# Tuning an antibody against a winged helix-turn-helix protein

The target is a winged helix-turn-helix protein from Piscibacillus.

Target sequence: MPCGKNQTTLSPSQIQLFLAVINQHKTFNDIRLGVNLPVFKVRSALRELQQADYIQIKDDDYYLTEKGRHSLSN

Starting antibody Fv, numbered sequentially along each chain: VH: EVQLVESGGGLVQPGRSLRLSCAASGFISSFDSMHWVRQVPGKGLEWVSGIQPALDDIGYVKSVKGRFTISRDNAKNSLYLQMNSLRAEDTALYYCVKLSFDVYTGRLSDSWGQGTLVTVSS VL: DIQMTQSPSTLSASVGDRVTITCRASQSDSFSLAWYQQKPGKAPKFLIYKAGKLQRGTPSRFSGSGDGTEFSLTISSLQPDDFATYYCLERVGTDWTFGQGTKVEIK

In silico complex, binder last:
Amino acid sequence: MPCGKNQTTLSPSQIQLFLAVINQHKTFNDIRLGVNLPVFKVRSALRELQQADYIQIKDDDYYLTEKGRHSLSN
Amino acid sequence: EVQLVESGGGLVQPGRSLRLSCAASGFISSFDSMHWVRQVPGKGLEWVSGIQPALDDIGYVKSVKGRFTISRDNAKNSLYLQMNSLRAEDTALYYCVKLSFDVYTGRLSDSWGQGTLVTVSS
Amino acid sequence: DIQMTQSPSTLSASVGDRVTITCRASQSDSFSLAWYQQKPGKAPKFLIYKAGKLQRGTPSRFSGSGDGTEFSLTISSLQPDDFATYYCLERVGTDWTFGQGTKVEIK
Repeated sequence: MPCGKNQTTLSPSQIQLFLAVINQHKTFNDIRLGVNLPVFKVRSALRELQQADYIQIKDDDYYLTEKGRHSLSN
Repeated sequence: EVQLVESGGGLVQPGRSLRLSCAASGFISSFDSMHWVRQVPGKGLEWVSGIQPALDDIGYVKSVKGRFTISRDNAKNSLYLQMNSLRAEDTALYYCVKLSFDVYTGRLSDSWGQGTLVTVSS
Repeated sequence: DIQMTQSPSTLSASVGDRVTITCRASQSDSFSLAWYQQKPGKAPKFLIYKAGKLQRGTPSRFSGSGDGTEFSLTISSLQPDDFATYYCLERVGTDWTFGQGTKVEIK
């Protein structure tokens, strides 16, 4: 049974917070400073956002995808 | 710059309740965290409770869990602390604190009120 | 349990001295460590976050360092305005833990 690809367990407000921070900051440490969560929760959330195609990872840095930018437009 | 003004402190007997309010002079984002920090005169700072609506996250120091409830009214730019079953050790100056992350600069900033005094005594 | 331990509790120093205050956590993310200054009758003032990044308006004689569980705040040349109580703060999510404070007094 396929779980819904591009789904997350994050709430809409949590997604908006992460995307707003990632839009301006690319490193894990700067993102964590902005979202203010324990390390394991930040890593889990980033993995979910990547799996849902909101973000992509290049050379340990985090970037919004087109889907991510579109979702942040509010 | 946002200014914070606490109110609702006073003298109460042990076992009674008190509700603290904190009014902000400007917009408080759901991404900002807001906190209550208390200080017994002449002693150190103690974090009491915090809330960040964007994360659906609320925390309490162990000594107040189950007795105190933090809440925000974003429409009124206000933070509240409902304090039930008050004890003598809850006597302190209670500060309202806002912590913000500036997404463009990557800097943290905060704002503190002047505090409201709660005295729990017979 | 996880606690923040500052040392010393009180420090006597003269203007011009180099002053170092330490803060130890049983578990810590050095990334979230902050330092505050407080003078009597006033709210605490935010000096340093991210263990070593100066807040806007913090004089350059202040510096912070550390990682893991050991952190320090250094004042390179103590000024009259620096006699105060200093607190470290660790933030984990919405949960904050202050150290017990270090009072810096005139010798």

Every structure and outcome here is computed rather than measured.

## Heavy CDR2 and its neighbours

The first candidate makes heavy A54L and D57E. Heavy Ala54 forms backbone hydrogen bonds with target Ser13 and Gln14, while heavy Asp57 grazes target Leu37. The predicted consequence is stronger binding, and both edits stay.

Heavy Leu54 keeps the bond to target Gln14 and packs against Ser13 and Leu17. Heavy Glu57 rests on target Leu37 and forms a salt bridge with Lys41. Extra reach probably helps, though neither edit can take sole credit.

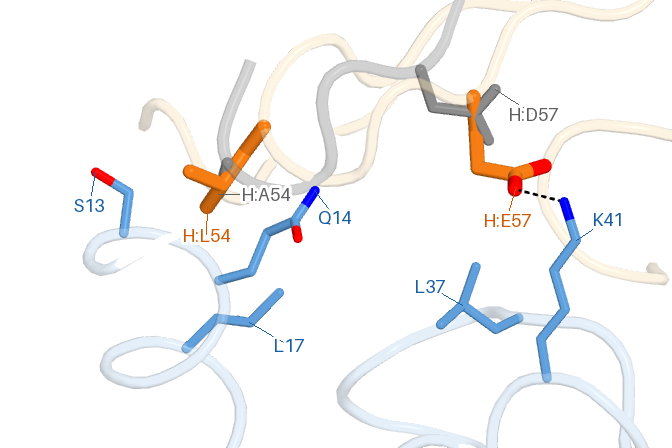
Heavy A54L and D57E beside target Ser13, Leu17 and Lys41, with old side chains gray, new ones orange and target residues blue. The close-ups each come from a single predicted structure, whose polar contacts are dashed; a bond that most other predictions lack is treated as absent in the text.

Next come heavy F31T, heavy L54G and light V92T. The outgoing heavy residues both touch target Leu17, and light Val92 meets target Pro38. Versus the best design so far, this is predicted to be a far weaker binder, and it is dropped.

No reliable pose emerges, so lost hydrophobic packing is only a possible cause.

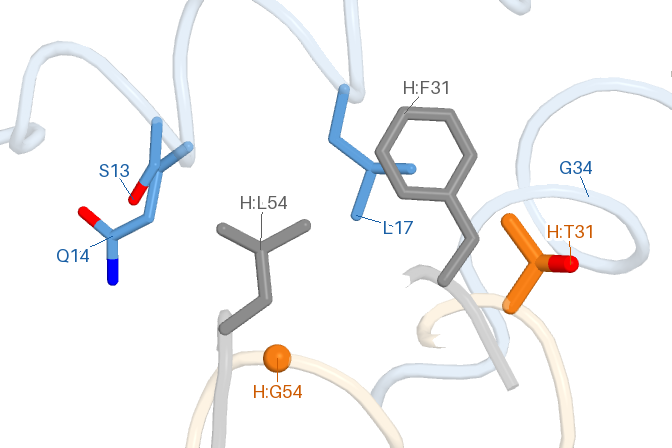
Heavy L54G and F31T near target Ser13, Gln14 and Leu17.

## Light CDR1 and the CDR3 loops

Light F31I and G93K replace a ring lying against target Asn29, Arg32 and Leu33, and a glycine skimming target Asn36 to Pro38. Under these edits, modelled binding is far worse, so neither is kept.

The binder's placement is uncertain, but lysine may need room that glycine does not.

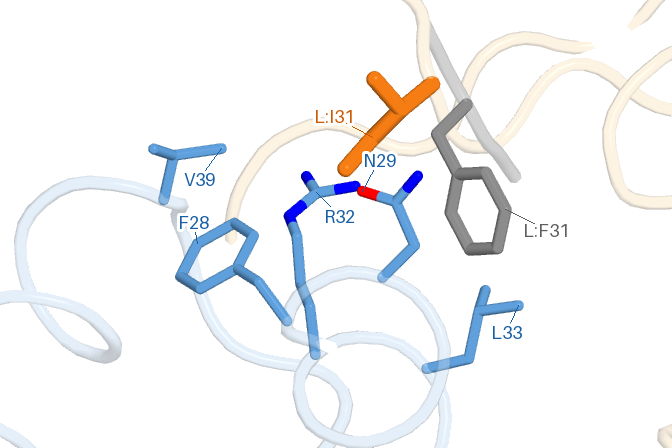
Light F31I near target Asn29, Arg32 and Leu33.

Heavy V103I arrives with light V92D and T94V. Heavy Val103 touches target Gln24 and bonds through its backbone to His25. The two light residues meet target Pro38 and, faintly, Asn36, respectively. The edits strengthen predicted binding and are all carried forward.

Heavy Ile103 extends onto target Ala20 and Val21, light Asp92 adds a hydrogen bond to the backbone of target Val39, and light Val94 stays peripheral. Fuller coverage of the helix and the new polar anchor may both contribute.

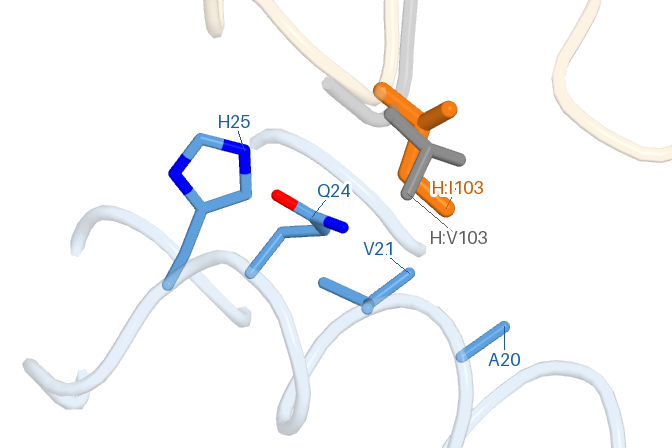
Heavy V103I beside target Ala20, Val21, Gln24 and His25.

## Around target Leu17, Leu33 and Leu37

Heavy L55M and G106V alter a leucine against target Gln14 and Leu37, and a glycine brushing target His25 and Leu33. This candidate is expected to bind far more weakly than the best design so far and is set aside.

Heavy Met55 additionally reaches target Phe18. Heavy Val106 settles on target His25 while heavy Phe101 loses that contact, suggesting that added bulk disturbs existing packing.

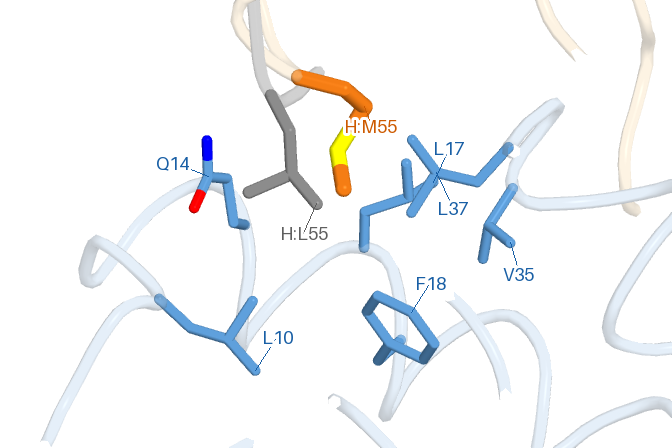
Heavy L55M near target Gln14, Phe18 and Leu37.

Heavy S33D and light F31Q change a serine hydrogen-bonded to target Asn36 and a ring against target Asn29 and Leu33. Computed binding is far worse, and both are discarded.

Heavy Asp33 keeps the bond, but light Gln31 lets go of target Leu33, which light Tyr49 and Lys50 pick up. Losing the ring or partly burying a charge could be the cost.

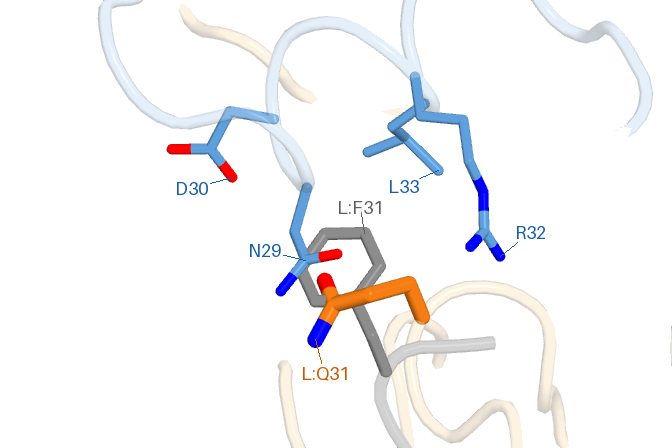
Light F31Q beside target Asn29 and Leu33.

Heavy F31N and Q52N follow. Heavy Phe31 covers target Leu17 and Val21, while heavy Gln52 touches target Asn36 and bonds to the Val35 backbone. The predicted result is stronger binding, making this the best design so far.

Heavy Asn31 retains target Leu17, and heavy Asn52 only grazes target Asn36. Elsewhere, heavy Leu54 regains target Ser13, heavy Asp56 bonds to target Gln14, and light Tyr49 meets target Leu33. Smaller residues may let their neighbours seat better.

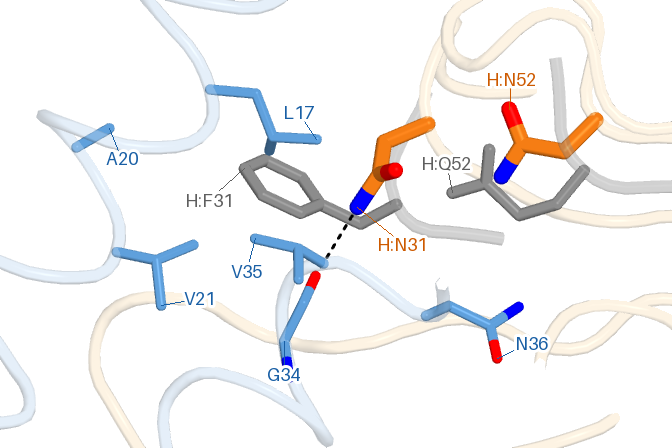
Heavy F31N and Q52N near target Leu17, Val21, Val35 and Asn36.

## The charged rim and the hydrophobic centre

Heavy L54A, heavy E57D and light D92V restore starting residues. The leucine lies on target Ser13 and Leu17, and the two acids pair with target Lys41 and Arg32, respectively. Against the best design so far, this is a far weaker binder in the prediction, so the reversions are dropped.

Both salt bridges vanish, and heavy Ala54 hardly reaches the helix, supporting the idea that reach and charge matter here.

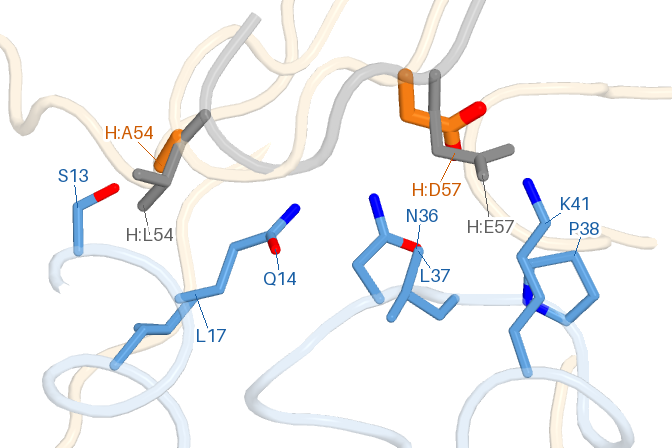
Heavy L54A and E57D beside target Ser13, Leu17 and Lys41.

Heavy F101D and light D29A replace a ring on target His25, Leu33 and Gly34, and an acid paired with target Arg32. Under these edits, predicted binding is far worse, and neither stays.

There is no dependable pose to inspect. Putting charge into a greasy patch while removing a salt bridge is plausibly costly.

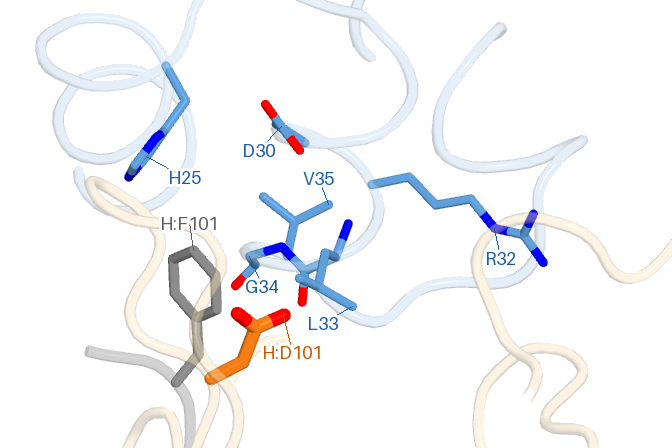
Heavy F101D, overlaid on the earlier design's pose, near target His25, Leu33 and Gly34.

Heavy N31V and L55R change two residues touching target Leu17, the leucine also meeting Asn36 and Leu37. They weaken modelled binding and are not kept.

Heavy Val31 makes only faint contact, heavy Arg55 finds no stable partner, and heavy Leu54 loses its bond to target Gln14. Arginine probably suits this nonpolar surface poorly.

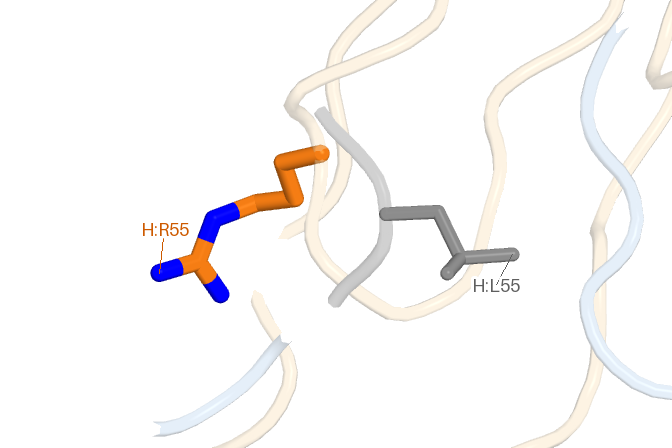
Heavy L55R, with the old binder overlaid on the new pose.

Heavy L108V and light F31Y edit residues resting on target Leu33 and Asn29, respectively. The candidate is predicted to bind more weakly than the best design so far, which stands.

Light Tyr31 gains target Leu33 and a hydrogen bond to Asp30, but heavy Val108 and light Tyr49 both lose target Leu33. The lost packing may outweigh the new bond.

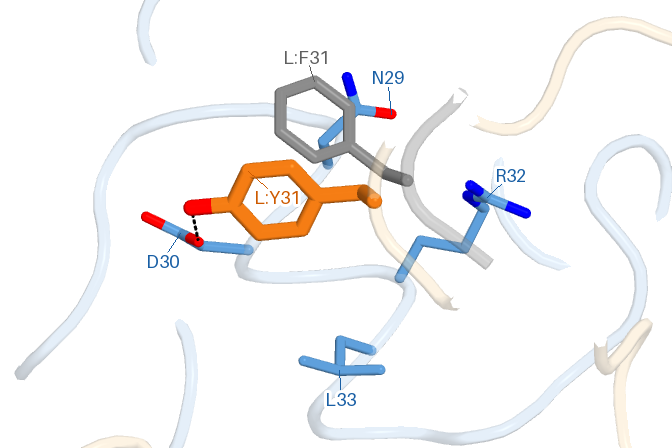
Light F31Y beside target Asn29, Asp30 and Leu33.

## The target's Asn36 loop and adjoining helix

Heavy S33Y and light D29N replace a serine just reaching target Asn36 and an acid bridging to target Arg32. Binding is expected to be far worse, and the pair is dropped.

Heavy Tyr33 leans on target Asn36 and bonds to the Gly34 backbone, while light Asn29 scarcely meets target Arg32. The additions apparently cannot replace the salt bridge, or the ring itself fits poorly.

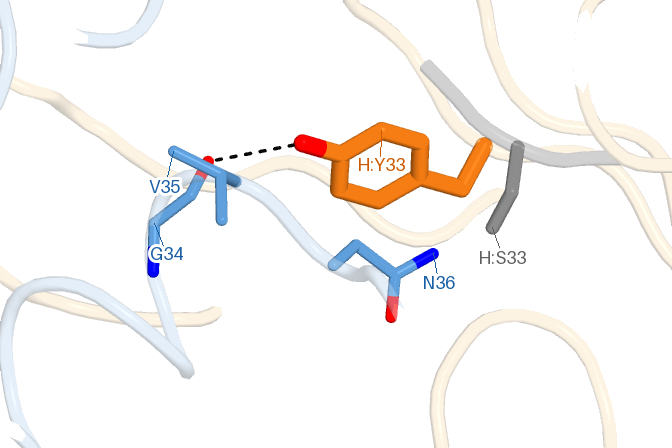
Heavy S33Y near target Gly34, Val35 and Asn36.

Heavy Y104L and light G93Q change a tyrosine on target Gln24 and the glycine skimming the Asn36 loop. The computed consequence is much weaker binding, so neither is adopted.

Heavy Leu104 keeps its contact and light Gln93 presses on target Asn36, yet heavy CDR2 loses its hydrogen bonds to target Gln14. Bulk at the loop may shift the whole binder.

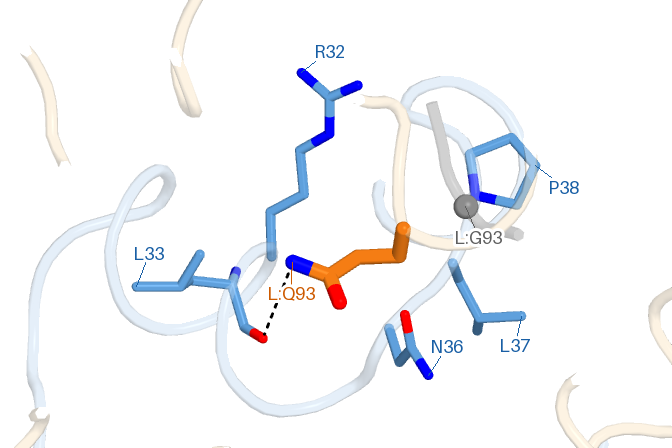
Light G93Q beside target Asn36, Leu37 and Pro38.

Heavy L55E and light F31N swap out the leucine on target Leu17, Asn36 and Leu37, and the ring on target Asn29. Versus the best design so far, this is modelled as the weaker binder and is discarded.

Heavy Glu55 holds no lasting contact, and light Asn31 only brushes target Asn29. Neither charge seems to suit heavy position 55.

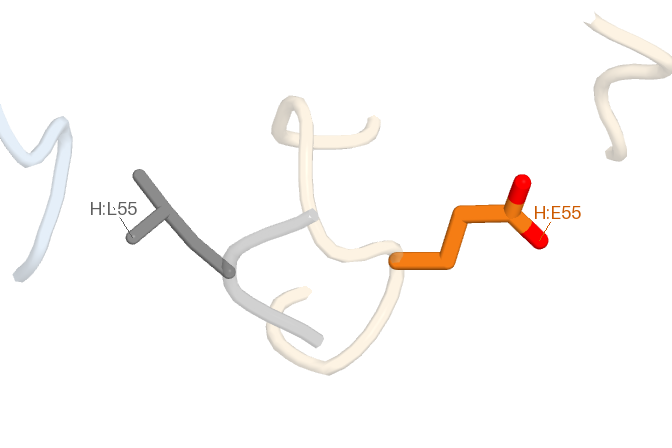
Heavy L55E, with the old binder superimposed on the new pose.

Light R91W and G93V alter residues in marginal contact with target Arg32 and the Asn36 loop, respectively. Under these edits, predicted binding is far worse, and both are dropped.

Light Trp91 grazes target Asn36, and light Val93 sits against target Leu37 and Pro38. Heavy CDR2 again sheds contacts, consistent with crowding that travels across the interface.

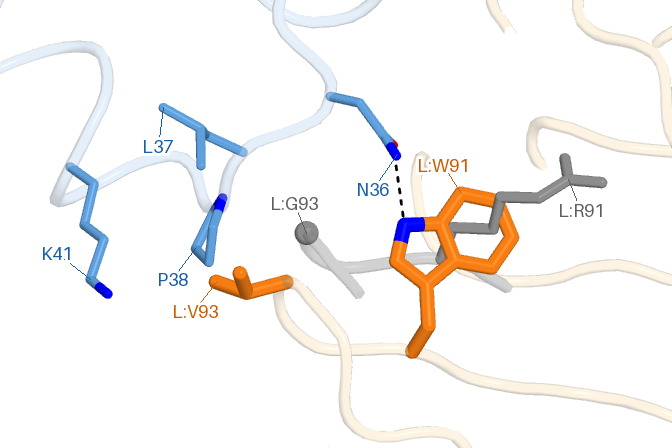
Light G93V and R91W near target Asn36, Leu37 and Pro38.

Heavy F101Y comes with light S32Y and G93D. The phenylalanine covers target His25, Leu33 and Gly34, while the serine grazes target Arg32 and the glycine the Asn36 loop. Together the edits greatly weaken predicted binding, and none stays.

With no trustworthy pose, contacts cannot explain this, though each edit adds bulk and polarity or a ring where space may be tight.

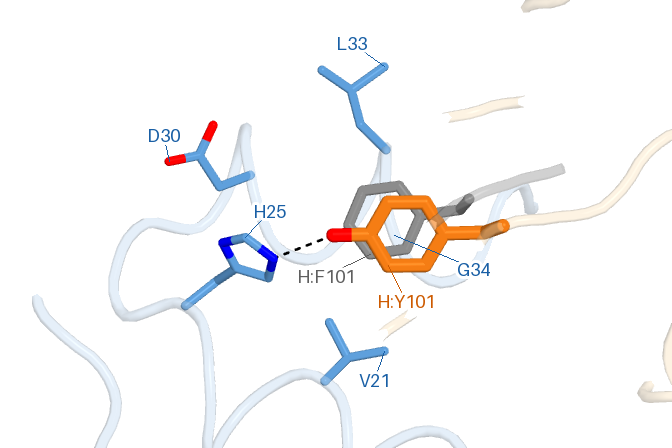
Heavy F101Y near target His25, Leu33 and Gly34.

## The whole interface

The overall best design carries heavy F31N, Q52N, A54L, D57E and V103I, plus light V92D and T94V. It is predicted to bind far better than the start, with a confidently modelled interface.

Final design: VH: EVQLVESGGGLVQPGRSLRLSCAASGFISSNDSMHWVRQVPGKGLEWVSGINPLLDEIGYVKSVKGRFTISRDNAKNSLYLQMNSLRAEDTALYYCVKLSFDIYTGRLSDSWGQGTLVTVSS VL: DIQMTQSPSTLSASVGDRVTITCRASQSDSFSLAWYQQKPGKAPKFLIYKAGKLQRGTPSRFSGSGDGTEFSLTISSLQPDDFATYYCLERDGVDWTFGQGTKVEIK

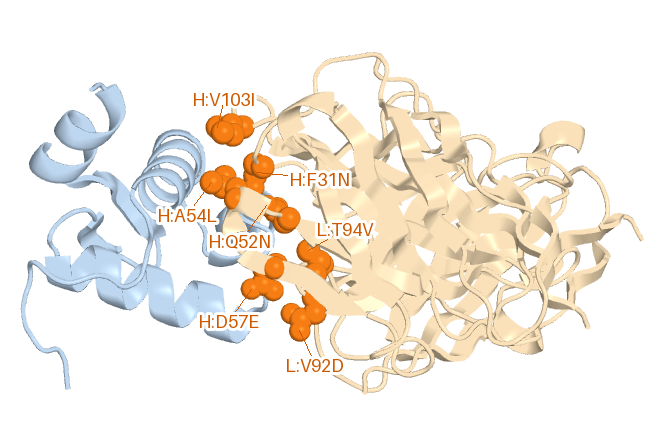
The final complex, with the target pale blue, the binder pale orange and side chains that differ from the start as orange spheres.

The predictions favor fitted hydrophobic side chains at the centre: heavy Leu54 and Leu55 around target Leu17, heavy Ile103 over target Ala20 and Val21, and heavy Phe101 and Leu108 against target Leu33. Around them, they favor complementary charges, with heavy Glu57 facing target Lys41, light Asp29 and Asp92 facing target Arg32, and light Lys50 facing target Asp30.

They also favor keeping light Gly93, light Phe31 and heavy Ser33, and avoiding charge at heavy positions 55 and 101. Because the edits come in groups, these preferences are inferences. The recurring warning is to avoid bulk that gains a local contact at the expense of established ones.